Fitting a minibinder to a charged helical face of ribosome-recycling factor

The site on bacterial ribosome-recycling factor poses a problem of mixed chemistry. A small patch of leucine, methionine and valine lies among lysines and acidic residues on helical surfaces. A binder has to cover that patch while meeting charges of both signs, and any charged group it buries needs a partner to make up for lost water.

The target sequence was: MDELIKMVVDQAGDHMNKSVKHLILELQKIRAGKASPDMLDGVKVDYYGSETPLNQVANVSATDARTITISPWEKNMIPKIEKAIRDANLGFNPGSDGDAVRVPVPSLTEERRKDLVKQAKALGEHAKVAIRQVRKDSNNELKKLQKEENLSEDMIKQGEAKVQEHTDTYTKQVDDILSEKEAQIMTV

The starting design, a 92-residue minibinder, was: SDYDKLTPAQKAEYDRVAAVVDKFLKERPGDKPAVRRLAYAQVDDVGFALSQPNLTAADLERARQRKEEIKELFRKYLPPEQAKELEEKLDQ

Here is the predicted structure of the unmutated complex.
Amino acid sequence: MDELIKMVVDQAGDHMNKSVKHLILELQKIRAGKASPDMLDGVKVDYYGSETPLNQVANVSATDARTITISPWEKNMIPKIEKAIRDANLGFNPGSDGDAVRVPVPSLTEERRKDLVKQAKALGEHAKVAIRQVRKDSNNELKKLQKEENLSEDMIKQGEAKVQEHTDTYTKQVDDILSEKEAQIMTV
Amino acid sequence: SDYDKLTPAQKAEYDRVAAVVDKFLKERPGDKPAVRRLAYAQVDDVGFALSQPNLTAADLERARQRKEEIKELFRKYLPPEQAKELEEKLDQ
Repeated sequence: MDELIKMVVDQAGDHMNKSVKHLILELQKIRAGKASPDMLDGVKVDYYGSETPLNQVANVSATDARTITISPWEKNMIPKIEKAIRDANLGFNPGSDGDAVRVPVPSLTEERRKDLVKQAKALGEHAKVAIRQVRKDSNNELKKLQKEENLSEDMIKQGEAKVQEHTDTYTKQVDDILSEKEAQIMTV
Repeated sequence: SDYDKLTPAQKAEYDRVAAVVDKFLKERPGDKPAVRRLAYAQVDDVGFALSQPNLTAADLERARQRKEEIKELFRKYLPPEQAKELEEKLDQ
């Protein structure tokens, strides 16, 4: 494949990937409400005077869809763990049963879940529009290249086929990402 | 912008790559519009790869691939000694 055609095709793939990465970041802003240990990522606890990541002083697990359970290696850490979670301002209200810290994760109403799915699908559609726009711009660039560099029609068709292959790949990635997010949102 | 998201070290690398490509375009007699467009786009793609949150090994490899493609342009469109000089500057 011609060197300039290859550059257009590779740049198209990169720009489509940018659209997918942007979608992932936008979808992270949609909180699903299902309990997961990663909701407490970044929480640090005072462990003998040192700011220590929570998962180094406790086992952190989602014991069900509505509860994160934190089992500290040392039970005297329970009050410090509760304080650290409250101070993180994540909207959680931890409690303890003497052996573990339990963090209730508020459930979403069915109406709110449907609204979040609609928002996620809209973000996904915007990503697909962006991917199709990259295809259009890339195919236009291939046509400019054909004229400017006197390239054969067969060379340009090969380039367009490769751009379409990228389009299909990244469109499928958007669909997969949306399916995963929708499942996450709808899980009770 | 993507440039604003870069760390100081990443800004320095991006600016260095941009300067090498700018020199390539100035030293290329009868510059073709396609080569100019694609060379500048390649610099932007290096910046994008470096600006990713949670930078992965794959992101770094893609940035390296973009720089290799710039070297291919140097080899195709410059005399061998000039191409070698610019390739060495790109690899610094």

All structures and outcomes here were computed, so statements about binding reflect the predicted quality of the interface and rest on no experiment. Each candidate made one change to the working design, the best found up to that point, and was compared with it.

The first candidate was A41G, in the binder's second helix, where the alanine only grazed the target's Q11. Given this change, the model expected improved binding, and it was kept. The glycine was just as marginal a contact, but the binder's R37 now lay against target K144, its R66 paired with target D10, and its D45 traded a hydrogen bond to target H15 for contact with Q11. Glycine usually destabilizes a helix, but losing the methyl group may have let this one settle better against the target.

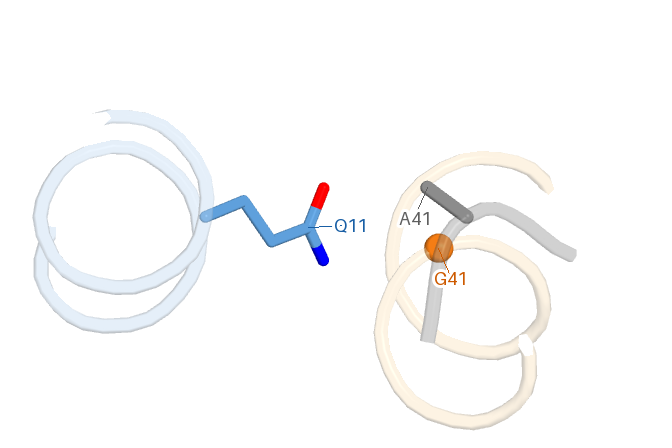
A41G beside target Q11, with the old side chain in gray, the new one in orange and target residues in blue. Dashes in these pictures mark polar contacts in a single prediction; the text follows the consensus of the predictions, so the two can differ.

V35Y changed a valine in the same helix that rested against the target's L4. When binding was modelled, the result was a loss relative to the working design. The tyrosine still touched L4 and also reached target E149, with which it formed a hydrogen bond. The contacts do not explain the loss, though a large polar ring may suit this edge of the hydrophobic patch less well than a compact valine.

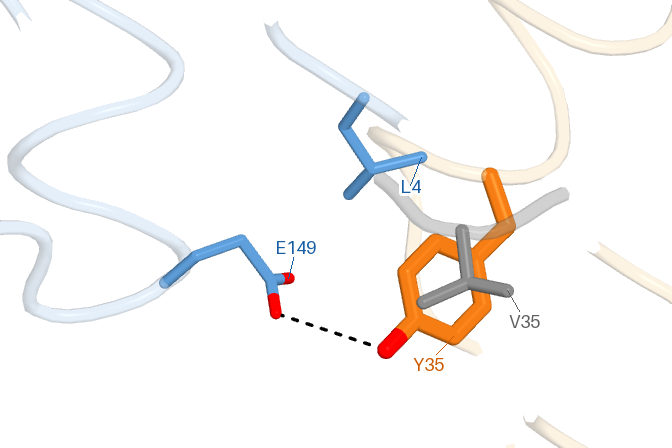
V35Y with target residues L4 and E149.

K89E reversed a charge in the binder's fourth helix, at a lysine with no lasting contact to the target. By the model's reckoning, the variant was about as good a binder as the working design. The glutamate found no partner either, so the position was probably too remote to matter. Like other changes that tied, it was not carried forward.

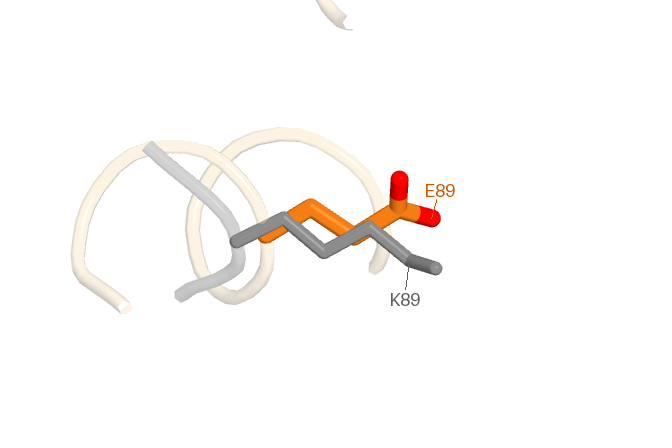
K89E, with no target residue near enough to be drawn.

D59Y, in the binder's third helix, replaced an aspartate that formed a salt bridge with the target's K21. Predicted binding was diminished, and the aspartate stayed. The tyrosine lay along K21 and hydrogen-bonded to it, but a neutral hydroxyl was apparently a poor substitute for a carboxylate beside that positive charge.

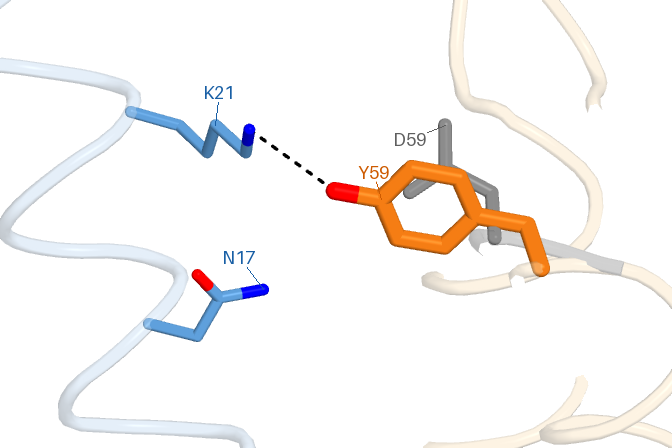
D59Y with target residues N17 and K21.

K32Q altered a lysine in a binder loop that paired with the target's E149. The computed result was rough parity with the working design. The glutamine hardly reached E149, which suggests that the salt bridge had been worth little, as is common for flexible pairs open to solvent.

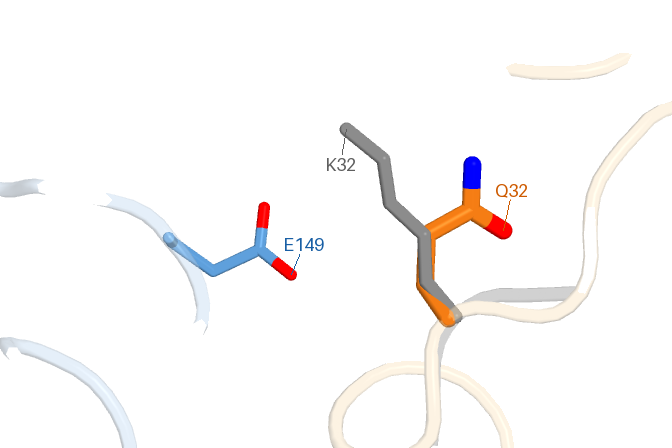
K32Q with target residue E149.

A34L enlarged an alanine in the binder's second helix that brushed the target's L4, L145, E148 and E149. The model judged this variant about equal to the working design. The leucine fitted against target E141, K144, L145 and E148. Meanwhile the binder's R37 lost its salt bridge to E148 and its contact with K144, and picked up a hydrogen bond to target Q11. The added packing and the rearranged arginine may have cancelled out.

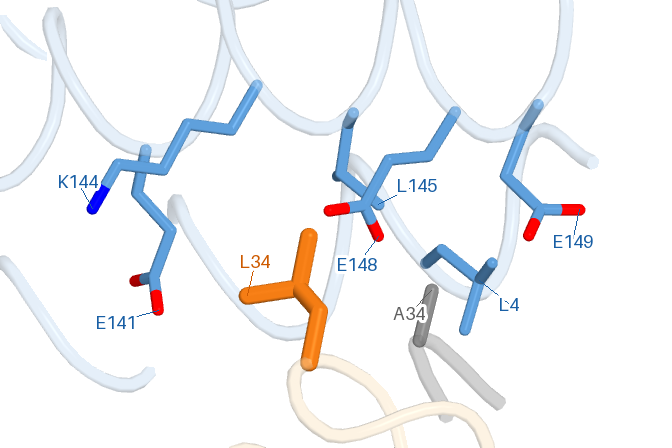
A34L among target residues L4, E141, K144, L145, E148 and E149.

Q52A shortened a glutamine in a binder loop that made only glancing contact with the target's K21. Expected binding was essentially unaltered. The alanine also skimmed K21, so the glutamine's amide seems to have added little at that stage.

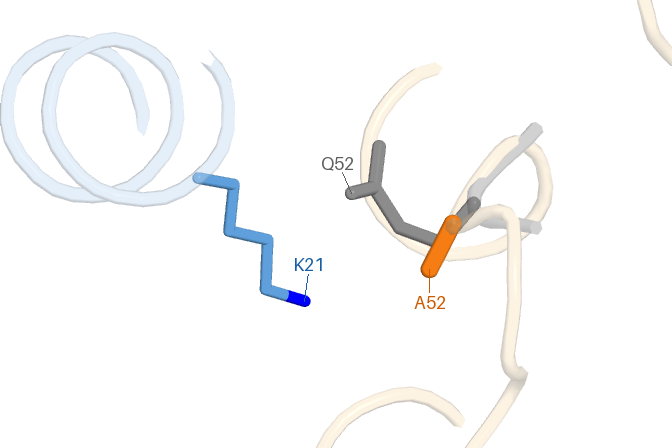
Q52A with target residue K21.

K76N, in the binder's third helix, replaced a lysine that formed salt bridges with the target's D2 and E3. In the prediction, this was a loss against the working design, and it was dropped. The asparagine managed a hydrogen bond to E3, while the binder's R66 lost its hold on target D10. A short, neutral side chain probably could not serve this acidic end of the target as a long, positive one did.

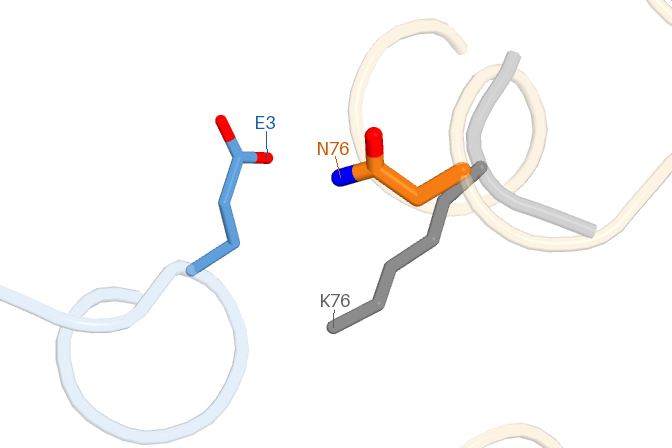
K76N with target residue E3, the old binder superimposed on the new pose.

E69D removed one methylene from a glutamate in the same helix, which bridged to the target's K6 while lying against the like-charged D10. By the model's reckoning, the variant was a far weaker binder. The aspartate lost the bridge to K6 but stayed close to D10. The binder's L38 also came away from target V8, and its Q42 from target M7 and Q11. Reach seems to have been the issue, since the shorter acid kept the repulsion and gave up the attraction.

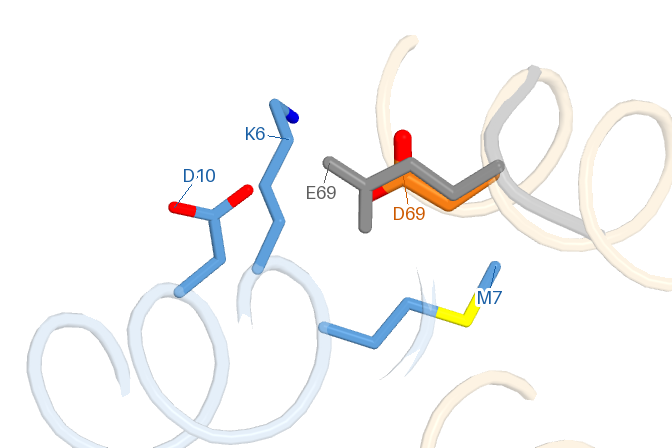
E69D with target residues K6, M7 and D10, the old binder superimposed on the new pose.

D45S, in the binder's second helix, changed an aspartate that pressed against the target's Q11 and D14, placing acid beside acid. The model expected improved binding, and the change joined A41G in the working design. The serine hydrogen-bonded to D14. The likely explanation is that a small, neutral donor turned a repulsion into a favorable polar contact.

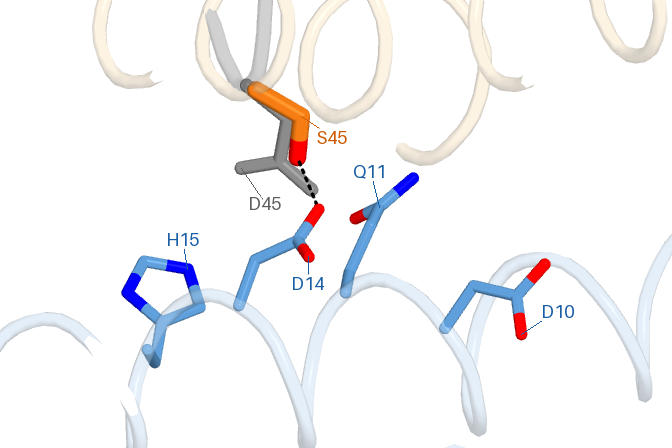
D45S with target residues D10, Q11, D14 and H15.

F48M, about a turn farther along, replaced a phenylalanine that leaned on the target's K18. Modelled binding showed a gain over the working design, and the methionine was retained. It lay across target D14, H15 and K18. The binder's S45 now nestled against D14 as well, and its R62 formed a salt bridge with that residue. A flexible chain probably followed this uneven surface better than a rigid ring, and let its neighbors close in.

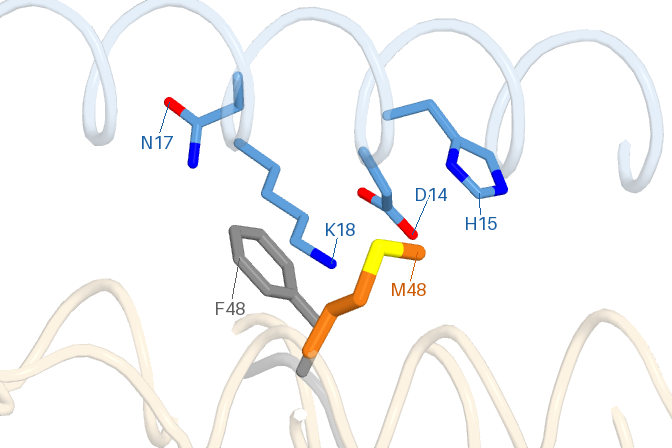
F48M with target residues D14, H15, N17 and K18.

E69F returned to the binder glutamate that paired with the target's K6 and sat near D10. The model rated this variant a much weaker binder, and it was rejected. The ring rested on target M7 and D10, but the K6 bridge was gone, as was the hydrogen bond from binder Q42 to target Q11. Aspartate had lost those same interactions. Together the variants suggest that reaching K6 with a negative charge mattered more than relieving the repulsion from D10.

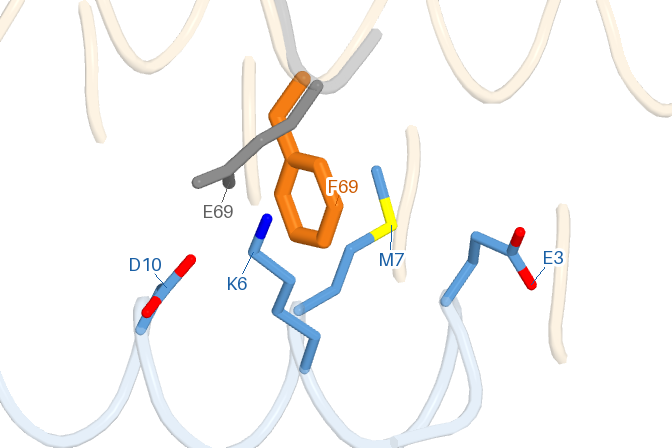
E69F with target residues E3, K6, M7 and D10.

L38F changed the leucine in the binder's second helix that sat among the target's L4, M7, V8 and L145 and had a backbone-mediated hydrogen bond with Q11. Predicted binding was greatly diminished. The phenylalanine touched the same hydrophobic residues and also target E141, but the hydrogen bond disappeared and the binder's V35 left target L4. The ring was plausibly too bulky for the hollow, and so disturbed the fit around it.

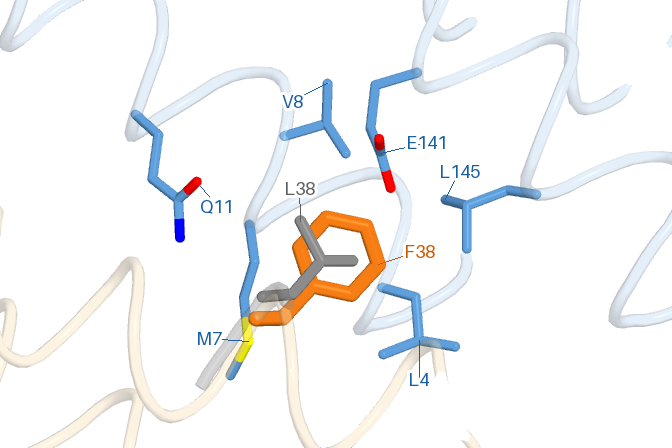
L38F with target residues L4, M7, V8, Q11, E141 and L145.

R66Y, in the binder's third helix, replaced an arginine that formed salt bridges with the target's D10 and D14. The computed result was a large loss relative to the working design. The tyrosine touched and hydrogen-bonded to D14 but did not engage D10, and the binder's R62 lost its own bridge to D14. These neighboring acids appear to need a positive group that can span them.

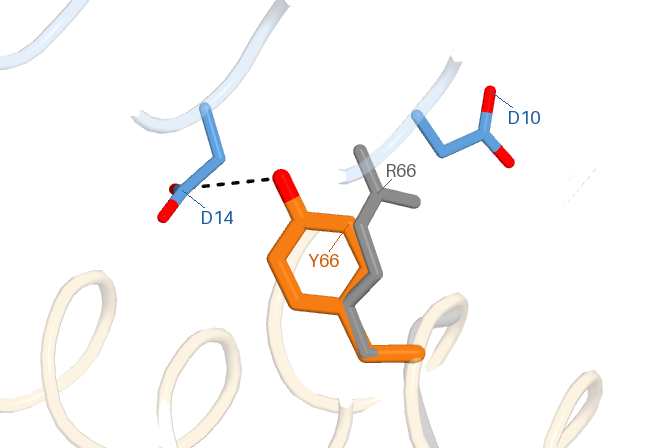
R66Y with target residues D10 and D14.

L73W enlarged a leucine in the same helix that lay against the target's M7. By the model's reckoning, this variant bound far less well. The tryptophan still met M7, but the binder's V35, L38 and Q42 lost contact with target L4, L145 and M7, respectively. The indole may have acted as a wedge, loosening the neighboring helix from the hydrophobic patch.

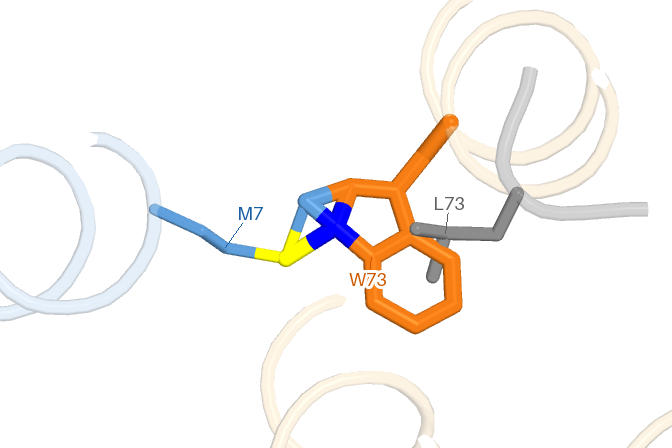
L73W with target residue M7, the old binder superimposed on the new pose.

L73D put an acid in place of that same leucine beside the target's M7. The model expected sharply diminished binding, so the leucine remained. The aspartate also touched M7, while the binder's V35 left target L4 and its R66 lost the bridge to target D10. A carboxylate against methionine presumably shed water with little in return. Taken with the tryptophan, this suggests that the position needed both moderate size and a nonpolar surface.

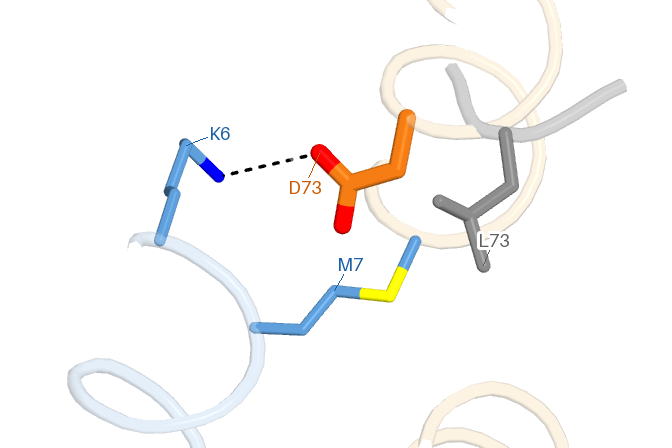
L73D with target residues K6 and M7, the old binder superimposed on the new pose.

R37Y, in the binder's second helix, replaced an arginine that bridged to the target's E141 and E148 while lying against the like-charged K144. Predicted binding fell far below that of the working design. The tyrosine simply rested on E141, and the whole binder shifted. Its D2 lost a salt bridge to target K18, its V35 left target L4, and its L38 lost the hydrogen bond to target Q11. The arginine had probably helped fix the binder's orientation.

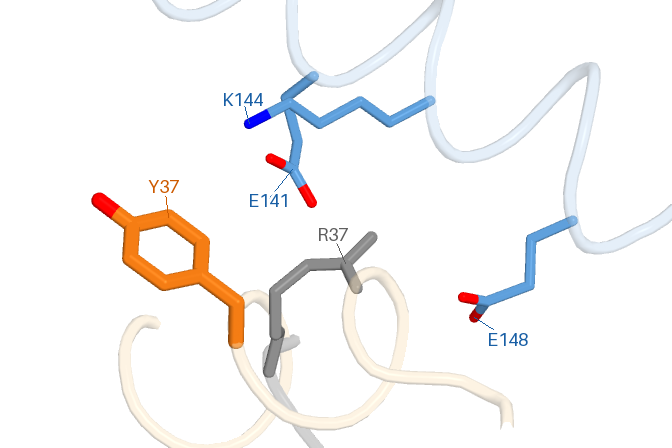
R37Y with target residues E141, K144 and E148.

K32R exchanged one base for another at the binder's loop position paired with the target's E149. The model found about the same binding, and the lysine was left in place. The arginine preserved the salt bridge. Since glutamine had lost that bridge and also tied, the position seems to have contributed little either way.

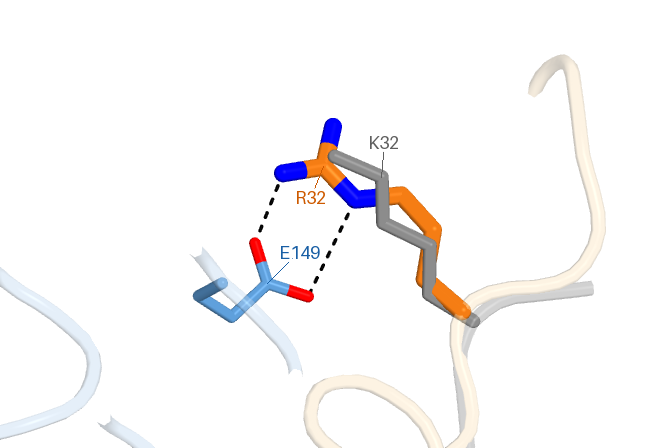
K32R with target residue E149.

The best design overall carried A41G, D45S and F48M, all in the second helix. It was predicted to bind far better than the starting design, and its interface was modelled with confidence.

Its sequence was: SDYDKLTPAQKAEYDRVAAVVDKFLKERPGDKPAVRRLAYGQVDSVGMALSQPNLTAADLERARQRKEEIKELFRKYLPPEQAKELEEKLDQ

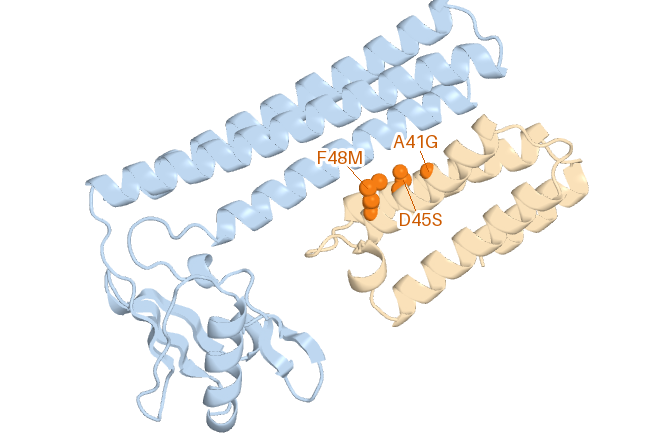
The final complex, with the target in pale blue, the binder in pale orange and the side chains that differ from the start as orange spheres.

For the hydrophobic patch formed by the target's L4, M7, V8 and L145, the predictions favored modest aliphatic side chains: the binder's V35, L38 and L73. Aromatic replacements fared worse at each, as did an acid at 73. Beside the patch, glycine was preferred to alanine at binder position 41, and Q42 hydrogen-bonded to target Q11, though that glutamine was never varied.

Around the patch, the predictions favored long side chains of complementary charge. The binder's R37 met target E141 and E148, its R66 met target D10 and D14, its E69 reached target K6, and its K76 faced the acidic end at target E3. Aspartate also beat tyrosine at binder position 59, although its bridge to target K21 was not among the final contacts. Near target D14, the preference was for a small neutral donor at binder position 45 and a flexible methionine at 48, extending over target H15 and K18. Binder positions 32, 34, 52 and 89 tolerated the changes tried.

The predictions argued against crowding the hydrophobic patch, setting an acid against target D14, and shortening or neutralizing the side chains that made the main salt bridges. Extra contacts at a changed residue were a poor guide when the fit of its neighbors suffered.